The site to be bound mixes exposed methionine and aromatic side chains with glycine-rich loops and several arginines, so a binder has to cover greasy surface while accommodating backbone polarity and positive charge. It belongs to an NADH:ubiquinone oxidoreductase intermediate-associated protein 30 domain-containing protein from Pseudomonadota.

Target sequence: MTNRRQALCGLLAGPLLALPLKAEPMRPIADFSWRYAADTVMGGVSAGRGWVEDGVLRLTGTVSTANNGGFIQVRTDLPDGLSDTILHLRVRGNGERYFVHLRSVQSTRPWMSYRAEFPTTADWTDITLPLTAFTPSRDGMPAQIAAEDVRSLGIVAYGRDHEADVSVSHISV

Starting design, a three-helix minibinder of 64 residues: QDEKEIKEIKKEYDKLMKKALKNEEAIIELFKFLREQMKKSPKVAKVAKFYFKKGQEEFFDDLA

Here is the predicted structure of the unmutated complex.
């Protein structure tokens, strides 16, 4: 015996919801192509290496500010920008502080960067860097970088004499 | 002679600087050019070092 109330419940069937957005998973660092560079390209004397080993991006070396230098880095292109306004990384290091440098498609000088600092410990930690925490490298740049405008990302040991030893296993982009 | 080379360094620096304001590869080319000039006579090398330091001040943040 069919109940009239059951027939009315059929009118409440909503459309099939396809949720096109998922939480952005942390991606293994090996999904990206990393290139090492040092201040030697501009006459500095820092000495280091950057490589991926067993799914871990490693940046190690001696950073020296001599000869107006002061960096070693590893960098990847991000041709589609960032998918979110918060960058997440899983990192480990020697207790020094390191930087993420982002380069933008938006400017009269497209190679200018936006920078945010992060700490390290000997243990793996998850770091959260909202784009609002990034500061421009030069006066006259837009104060913030939009996620869709990001075109490259670097892990950088920067700005002072120190020994660099930082590792990254995962990144959200 | 040295004076002729110093004039050429300034001319080439100005040309490469104009490119370098738009292009990271041109920044690298600028420093390569000046490093080659530093291998020349002491007088030429001194001028090349002057321009090299100017380039470092201009582009450090672009390369880092």
């Amino acid at each position: 015996m069919t109940n009239r109330r059951q027939a009315l419940c059929g009118l409440l069937a909503g459309p099939l919801l396809a949720l096109p957005l998922k939480a952005e998973p942390m991606r293994p660092i090996a999904d990206f192509s990393w290139r090492y560079a040092a201040d030697t390209v501009m006459g500095g004397v820092s000495a280091g290496r950057g490589w991926v080993e067993d799914g871990v991006l490693r940046l190690t070396g001696t950073v020296s500010t001599a000869n107006n230098g002061g960096f070693i880095q590893v960098r990847t292109d991000l041709p589609d920008g960032l998918s979110d306004t918060i960058l997440h990384l899983r990192v480990r290091g020697n207790g020094e502080r390191y930087f993420v440098h982002l380069r933008s498609v938006q400017s009269t000088r497209p190679w200018m960067s936006y920078r945010a600092e992060f700490p390290t410990t000997a243990d793996w930690t998850d770091i959260t860097l909202p784009l609002t925490a990034f500061t421009p490298s030069r006066d006259g740049m837009p104060a913030q970088i939009a996620a869709e405008d990001v075109r490259s990302l670097g892990i950088v040991a920067y700005g002072r004499d120190h020994e660099a030893d930082v590792s990254v296993s995962h990144i959200s982009v | 002679q040295d004076e002729k080379e110093i004039k050429e360094i300034k001319k080439e620096y100005d040309k490469l600087m104009k490119k370098a304001l738009k292009n990271e590869e041109a920044i690298i080319e600028l420093f390569k050019f000046l490093r080659e000039q530093m291998k020349k006579s002491p007088k030429v090398a001194k001028v090349a070092k002057f321009y090299f330091k100017k380039g470092q001040e201009e582009f450090f943040d672009d390369l880092a």

All structures and binding outcomes here come from computation, with nothing measured. Each design is made from the reference, the best so far, and replaces it only by ranking better. Swapped residues are always the binder's, and the partners they touch are the target's.

The first design makes E24D in helix 2, where Glu24 forms a salt bridge with target Arg103 and rests against Trp111. Predicted affinity is about the same, and the reference stands. Asp24 keeps the bridge and leans on Pro110 instead, suggesting that either acid can reach the arginine.

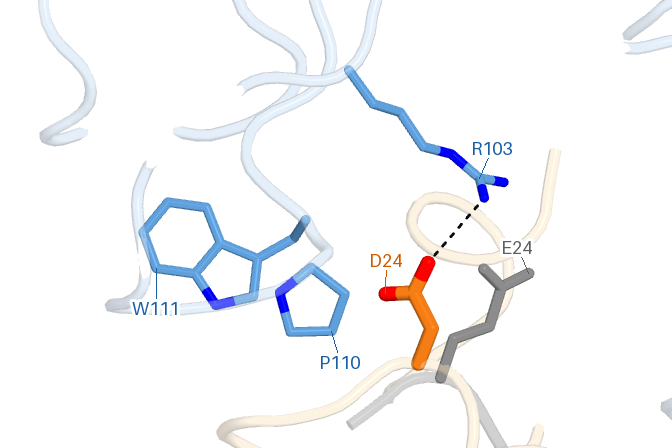
E24D beside target Arg103, Pro110 and Trp111, with the old side chain gray, the new one orange and target residues blue. Dashes in these pictures mark polar contacts in a single prediction; a bond that most other predictions lack is treated as absent in the text.

K22I replaces a helix 1 lysine that grazes target Pro110 and Trp111. The design ranks better and becomes the reference. Ile22 only brushes Pro110, so the contacts do not explain the gain.

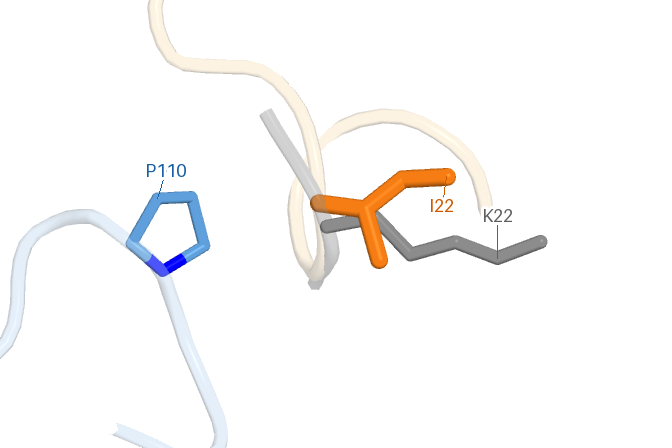
K22I near target Pro110.

F52W/E58M changes two helix 3 residues. Phe52 lies against target Met42 and Gly43, while Glu58 pairs with Arg109 and hydrogen-bonds through its backbone to Arg138. Predicted affinity decreases. The complex cannot be modelled reliably; added bulk, the lost charge or both could be responsible.

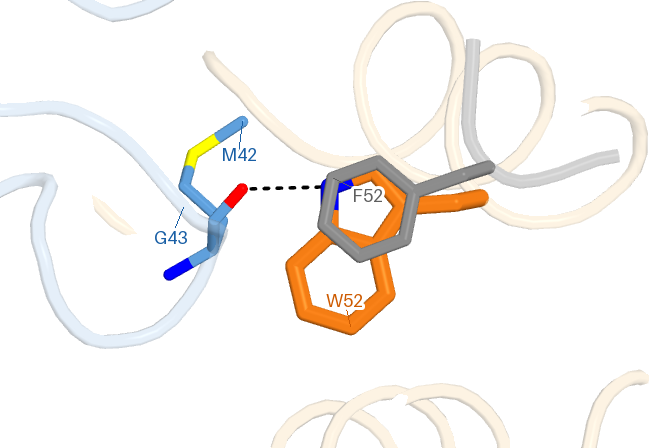
F52W with target Met42 and Gly43.

In Q56N/A64S, the original Gln56 of helix 3 hydrogen-bonds to target Asn68 and the backbones of Met42 and Asn67. Terminal Ala64 touches Phe71 and Tyr158, its backbone bonding to His101. The pair is expected to hurt greatly. No dependable pose emerges. The shorter amide may fall short of its partners, or serine may suit the aromatic patch poorly.

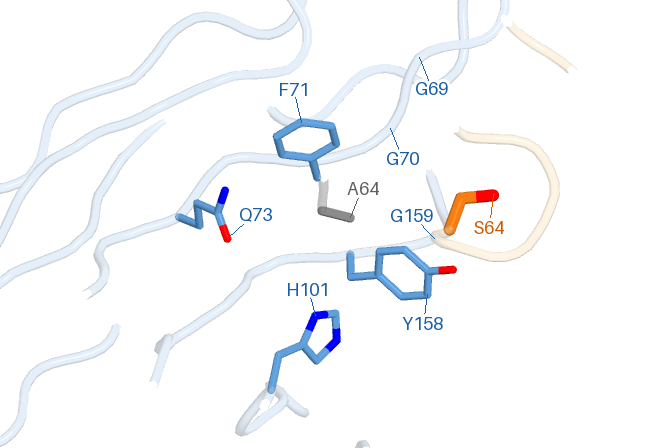
A64S laid onto the earlier design's pose, near target Phe71, His101 and Tyr158.

F60K alters the helix 3 ring that nestles among target Met42, Gly69, Gly70, Phe71 and Tyr158. Predicted affinity is lower. Lys60 merely skims Met42 and Asn68, binder Gln56 stops packing against Met42, and binder Asp61 loses its salt bridge to Arg115. A flexible cation is probably a poor substitute for a flat, nonpolar ring here.

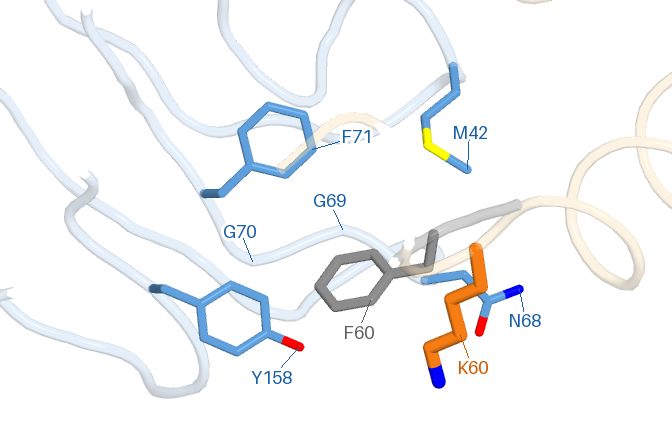
F60K among target Met42, Asn68, Phe71 and Tyr158.

E58M/F60E moves an acid along helix 3, from the position paired with target Arg109 to the one covering Met42 and Phe71. This design ranks worse. Met58 retains only the backbone bond to Arg138, and Glu60 hardly reaches Met42 and Arg138. Binder Leu63 leaves Phe71, although binder Ile27 and Asp62 gain contacts with Trp111. These apparently cannot offset the lost packing and salt bridge.

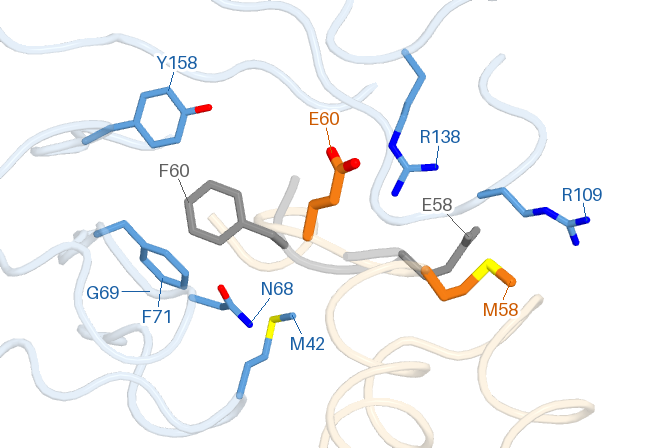
E58M/F60E with target Met42, Phe71, Arg109 and Arg138.

L21E/A64I changes Leu21 of helix 1, in light contact with target Arg109 and Pro110, and the terminal alanine on Phe71 and Tyr158. Predicted affinity increases, and both swaps join the reference. Glu21 sits loosely by Thr108, Arg109 and Trp111. Ile64 adds packing against His101 and Arg115 and a backbone bond to Arg75, while binder Asp61 loses its hydrogen bond to Tyr158. Fuller terminal packing is a plausible cause, though this design does not separate the swaps.

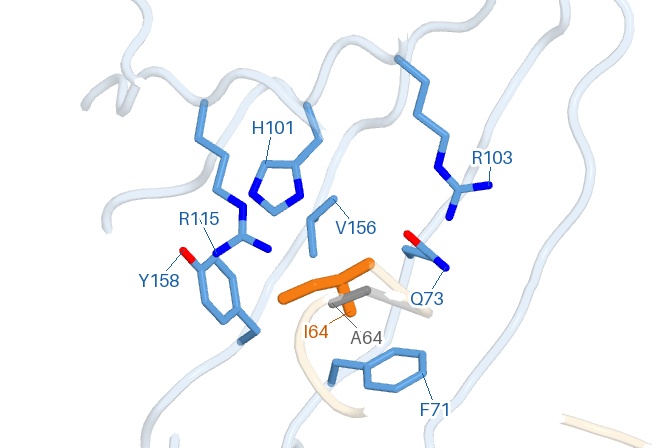
A64I among target Phe71, His101, Arg115 and Tyr158.

I27M/F60Y combines a swap at Ile27 in helix 2, which has no steady partner, with a hydroxyl on the ring facing target Met42, Gly69, Gly70 and Phe71. It ranks far worse. Met27 grazes Trp111, and Tyr60 only brushes Asn68 and Gly69. Binder Phe59 and Asp62 gain packing, but the bridge from binder Asp61 to Arg115 and the bond from binder Ile64 to Arg75 disappear. The hydroxyl may not fit the ring's niche, although Met27 could share the blame.

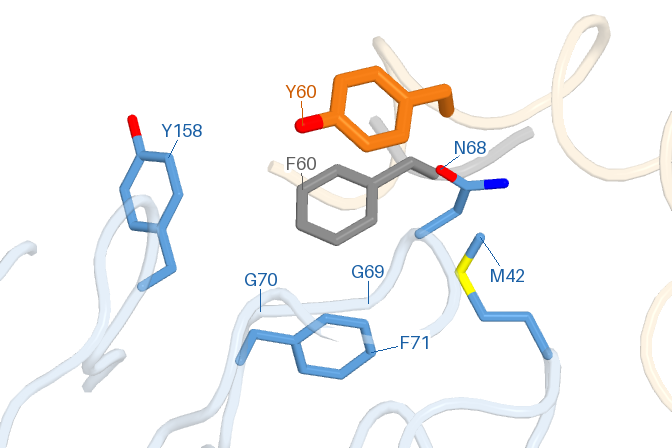
F60Y with target Met42, Asn68, Gly69 and Phe71.

Q56L/I64S exchanges the glutamine bonded to target Met42, Asn67 and Asn68, and the isoleucine against Phe71, His101, Arg115 and Tyr158. Predicted affinity is much lower. The binder's placement is uncertain, but leucine cannot make the amide's hydrogen bonds and serine offers little nonpolar surface, so either could matter.

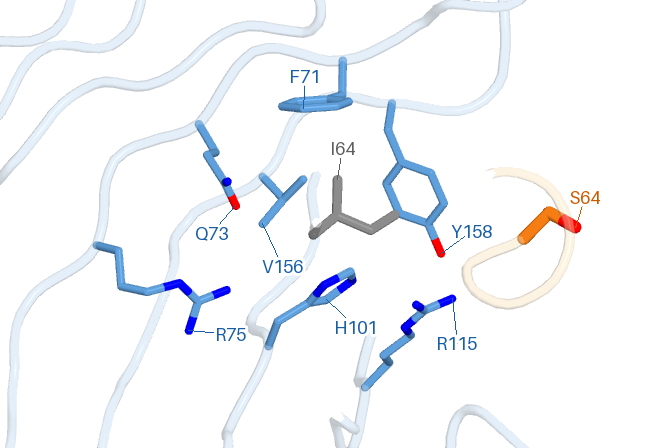
I64S laid onto the earlier design's pose, near target Phe71, His101, Arg115 and Tyr158.

N23L/F31M involves loop residue Asn23, at the edge of target Trp111, and Phe31 of helix 2, which presses on Met42. Together the swaps are expected to hurt substantially. With no trustworthy pose, losing the ring over Met42 is only a possible explanation.

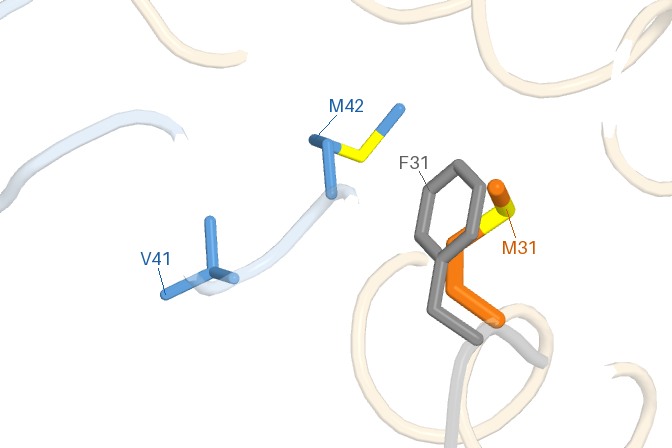
F31M beside target Val41 and Met42.

R35L/F52L edits two residues facing one target segment. Arg35 of helix 2 now only skims Thr40 through Gly43, and Phe52 rests on Met42 and Gly43. Predicted affinity increases sharply, making this the reference. Leu35 settles against Gly43, while Leu52 has just a glancing contact with Met42. Removing a cation near an arginine-rich target may help, as may a less bulky fit, but neither swap can be credited alone.

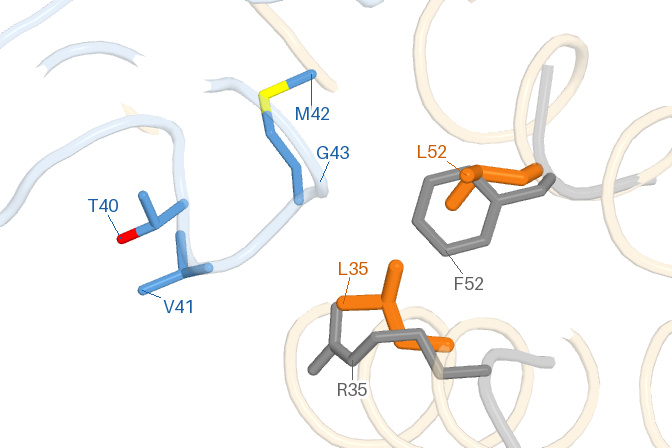
R35L/F52L along target Thr40, Val41, Met42 and Gly43.

I64A restores the starting terminal residue, where Ile64 currently contacts target Phe71, His101, Arg115, Val156 and Tyr158. The design ranks worse. Ala64 keeps Phe71, Tyr158 and the backbone bond to His101 but gives up the other packing and the bond to Arg75. Binder Asp61 regains Tyr158. This single swap supports the idea that isoleucine's extra surface is useful.

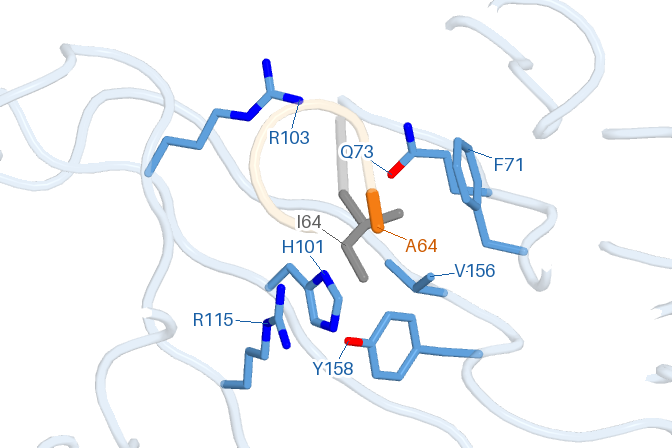
I64A among target Phe71, His101, Arg115, Val156 and Tyr158.

N23S/F60K pairs a smaller loop residue beside target Trp111 with lysine in place of the ring on Met42, Gly69, Gly70, Phe71 and Tyr158. Predicted affinity decreases. Ser23 still grazes Trp111, and Lys60 lies along Met42 and hydrogen-bonds to the Gly69 backbone. That bond seems a poor trade for aromatic packing, consistent with F60K alone.

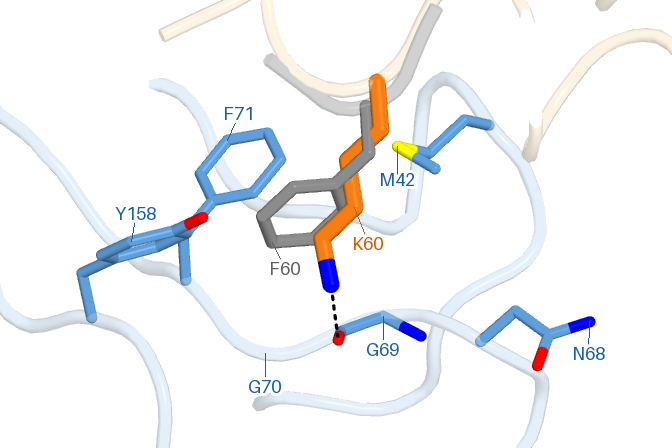
F60K near target Met42, Gly69, Phe71 and Tyr158.

Q56N/L63D shortens the amide that reaches target Met42, Asn67 and Asn68, and replaces Leu63 of helix 3, which covers Met42 and Phe71 while its backbone bonds to Gln73 and Arg103. The result ranks far worse. No reliable complex is predicted. Placing a carboxylate on nonpolar surface is likely costly, and the shorter amide may add to the penalty.

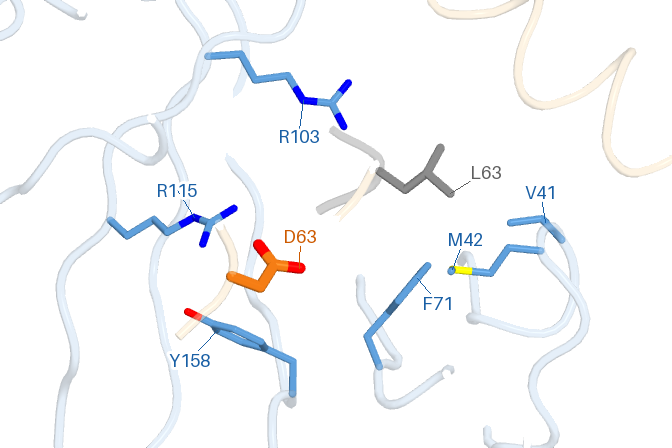
L63D laid onto the earlier design's pose, near target Met42, Phe71 and Arg103.

K53Y/F60I changes Lys53 of helix 3, which brushes target Asn68, and the phenylalanine spanning Met42, Gly69, Gly70, Phe71 and Tyr158. The combination is expected to hurt. Tyr53 packs against Asn68, but Ile60 holds only Met42, and binder Ile64 loses Val156. Hydrophobicity alone appears insufficient at position 60; the ring's shape probably counts too.

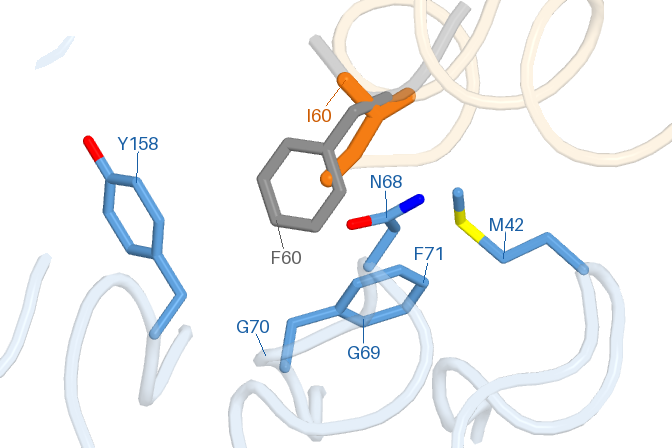
F60I with target Met42, Gly69, Gly70, Phe71 and Tyr158.

I28W enlarges the helix 2 residue resting on target Val41. Predicted affinity is lower. Trp28 still meets Val41, but binder Phe60 loses Gly70 and Tyr158, and binder Ile64 loses Val156. The indole may nudge the binder's C-terminal end out of place.

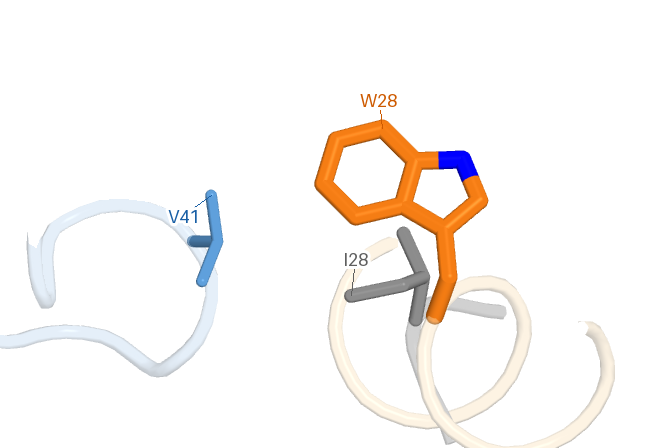
I28W against target Val41.

I22E/N23S/F50Y acts at the periphery: Ile22 lightly touches target Pro110 and Trp111, Asn23 skims Trp111, and Phe50 of helix 3 has no steady partner. Predicted affinity is higher, and all three swaps are carried forward. Glu22 grazes Ser107 and Trp111, Ser23 stays by Trp111, and Tyr50 remains unengaged. The backbone of binder Asp62 gains a bond to Trp111, while binder Glu58 loses its bond to Arg138 and binder Ile64 leaves Val156. Extra negative charge might suit the site, but the contacts offer no clear explanation.

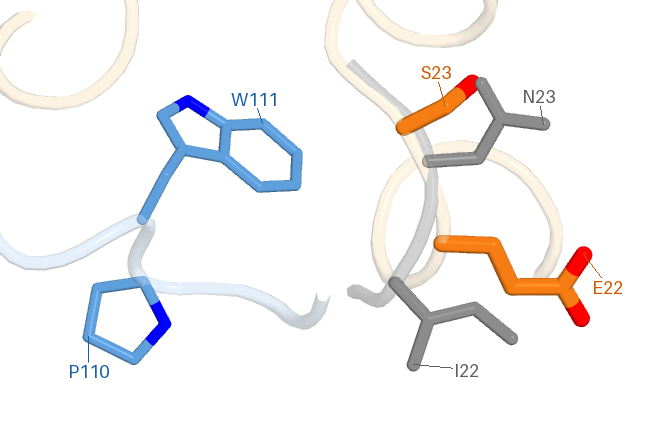
I22E/N23S near target Pro110 and Trp111.

F59P/F60W/L63I reworks the end of helix 3, where Phe59 leans on target Arg109, Phe60 on Met42, Gly69, Gly70 and Phe71, and Leu63 on Met42 and Phe71. Predicted affinity decreases steeply. There is no credible pose to inspect. Proline may break the helix, and tryptophan or isoleucine may fit the patch poorly.

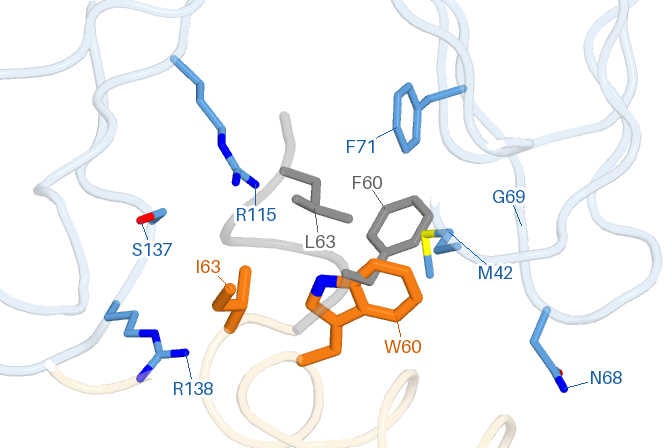
F60W/L63I laid onto the earlier design's pose, near target Met42, Gly69 and Phe71.

The best design overall is the reference left by I22E/N23S/F50Y. It carries L21E/K22E/N23S/R35L/F50Y/F52L/A64I relative to the start, ranks far better than the start, and has a confidently predicted interface.

Final sequence: QDEKEIKEIKKEYDKLMKKAEESEEAIIELFKFLLEQMKKSPKVAKVAKYYLKKGQEEFFDDLI

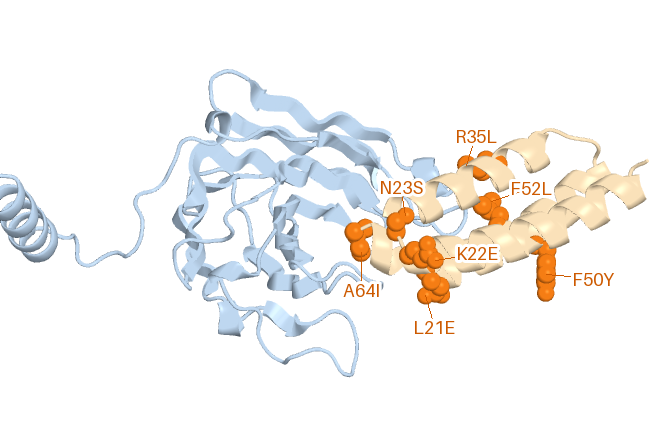
The final complex, with the target pale blue, the binder pale orange and side chains that differ from the start as orange spheres.

The predictions favor a binder that covers target Met42 and Phe71 with well-fitted nonpolar side chains. Single swaps support phenylalanine at binder position 60, isoleucine over alanine at 64, and isoleucine over tryptophan at 28, against target Val41. Combined swaps suggest, less directly, keeping binder Phe31 and Leu63, using leucines at 35 and 52, and retaining Gln56 for its hydrogen bonds to target Met42, Asn67 and Asn68.

Around this core, the favored model sets binder acids against target arginines: Glu21 and Glu58 with Arg109, Glu24 with Arg103, Asp61 with Arg115, and Asp62 with Arg109 and Arg138. Aspartate serves about equally at 24. The predictions argue against charge at 60 or 63, much more bulk at 28 and a small residue at 64. Every design that replaces Gln56 or Phe60 ranks worse, even when the substitute is a close chemical relative, though most of those designs carry other swaps as well.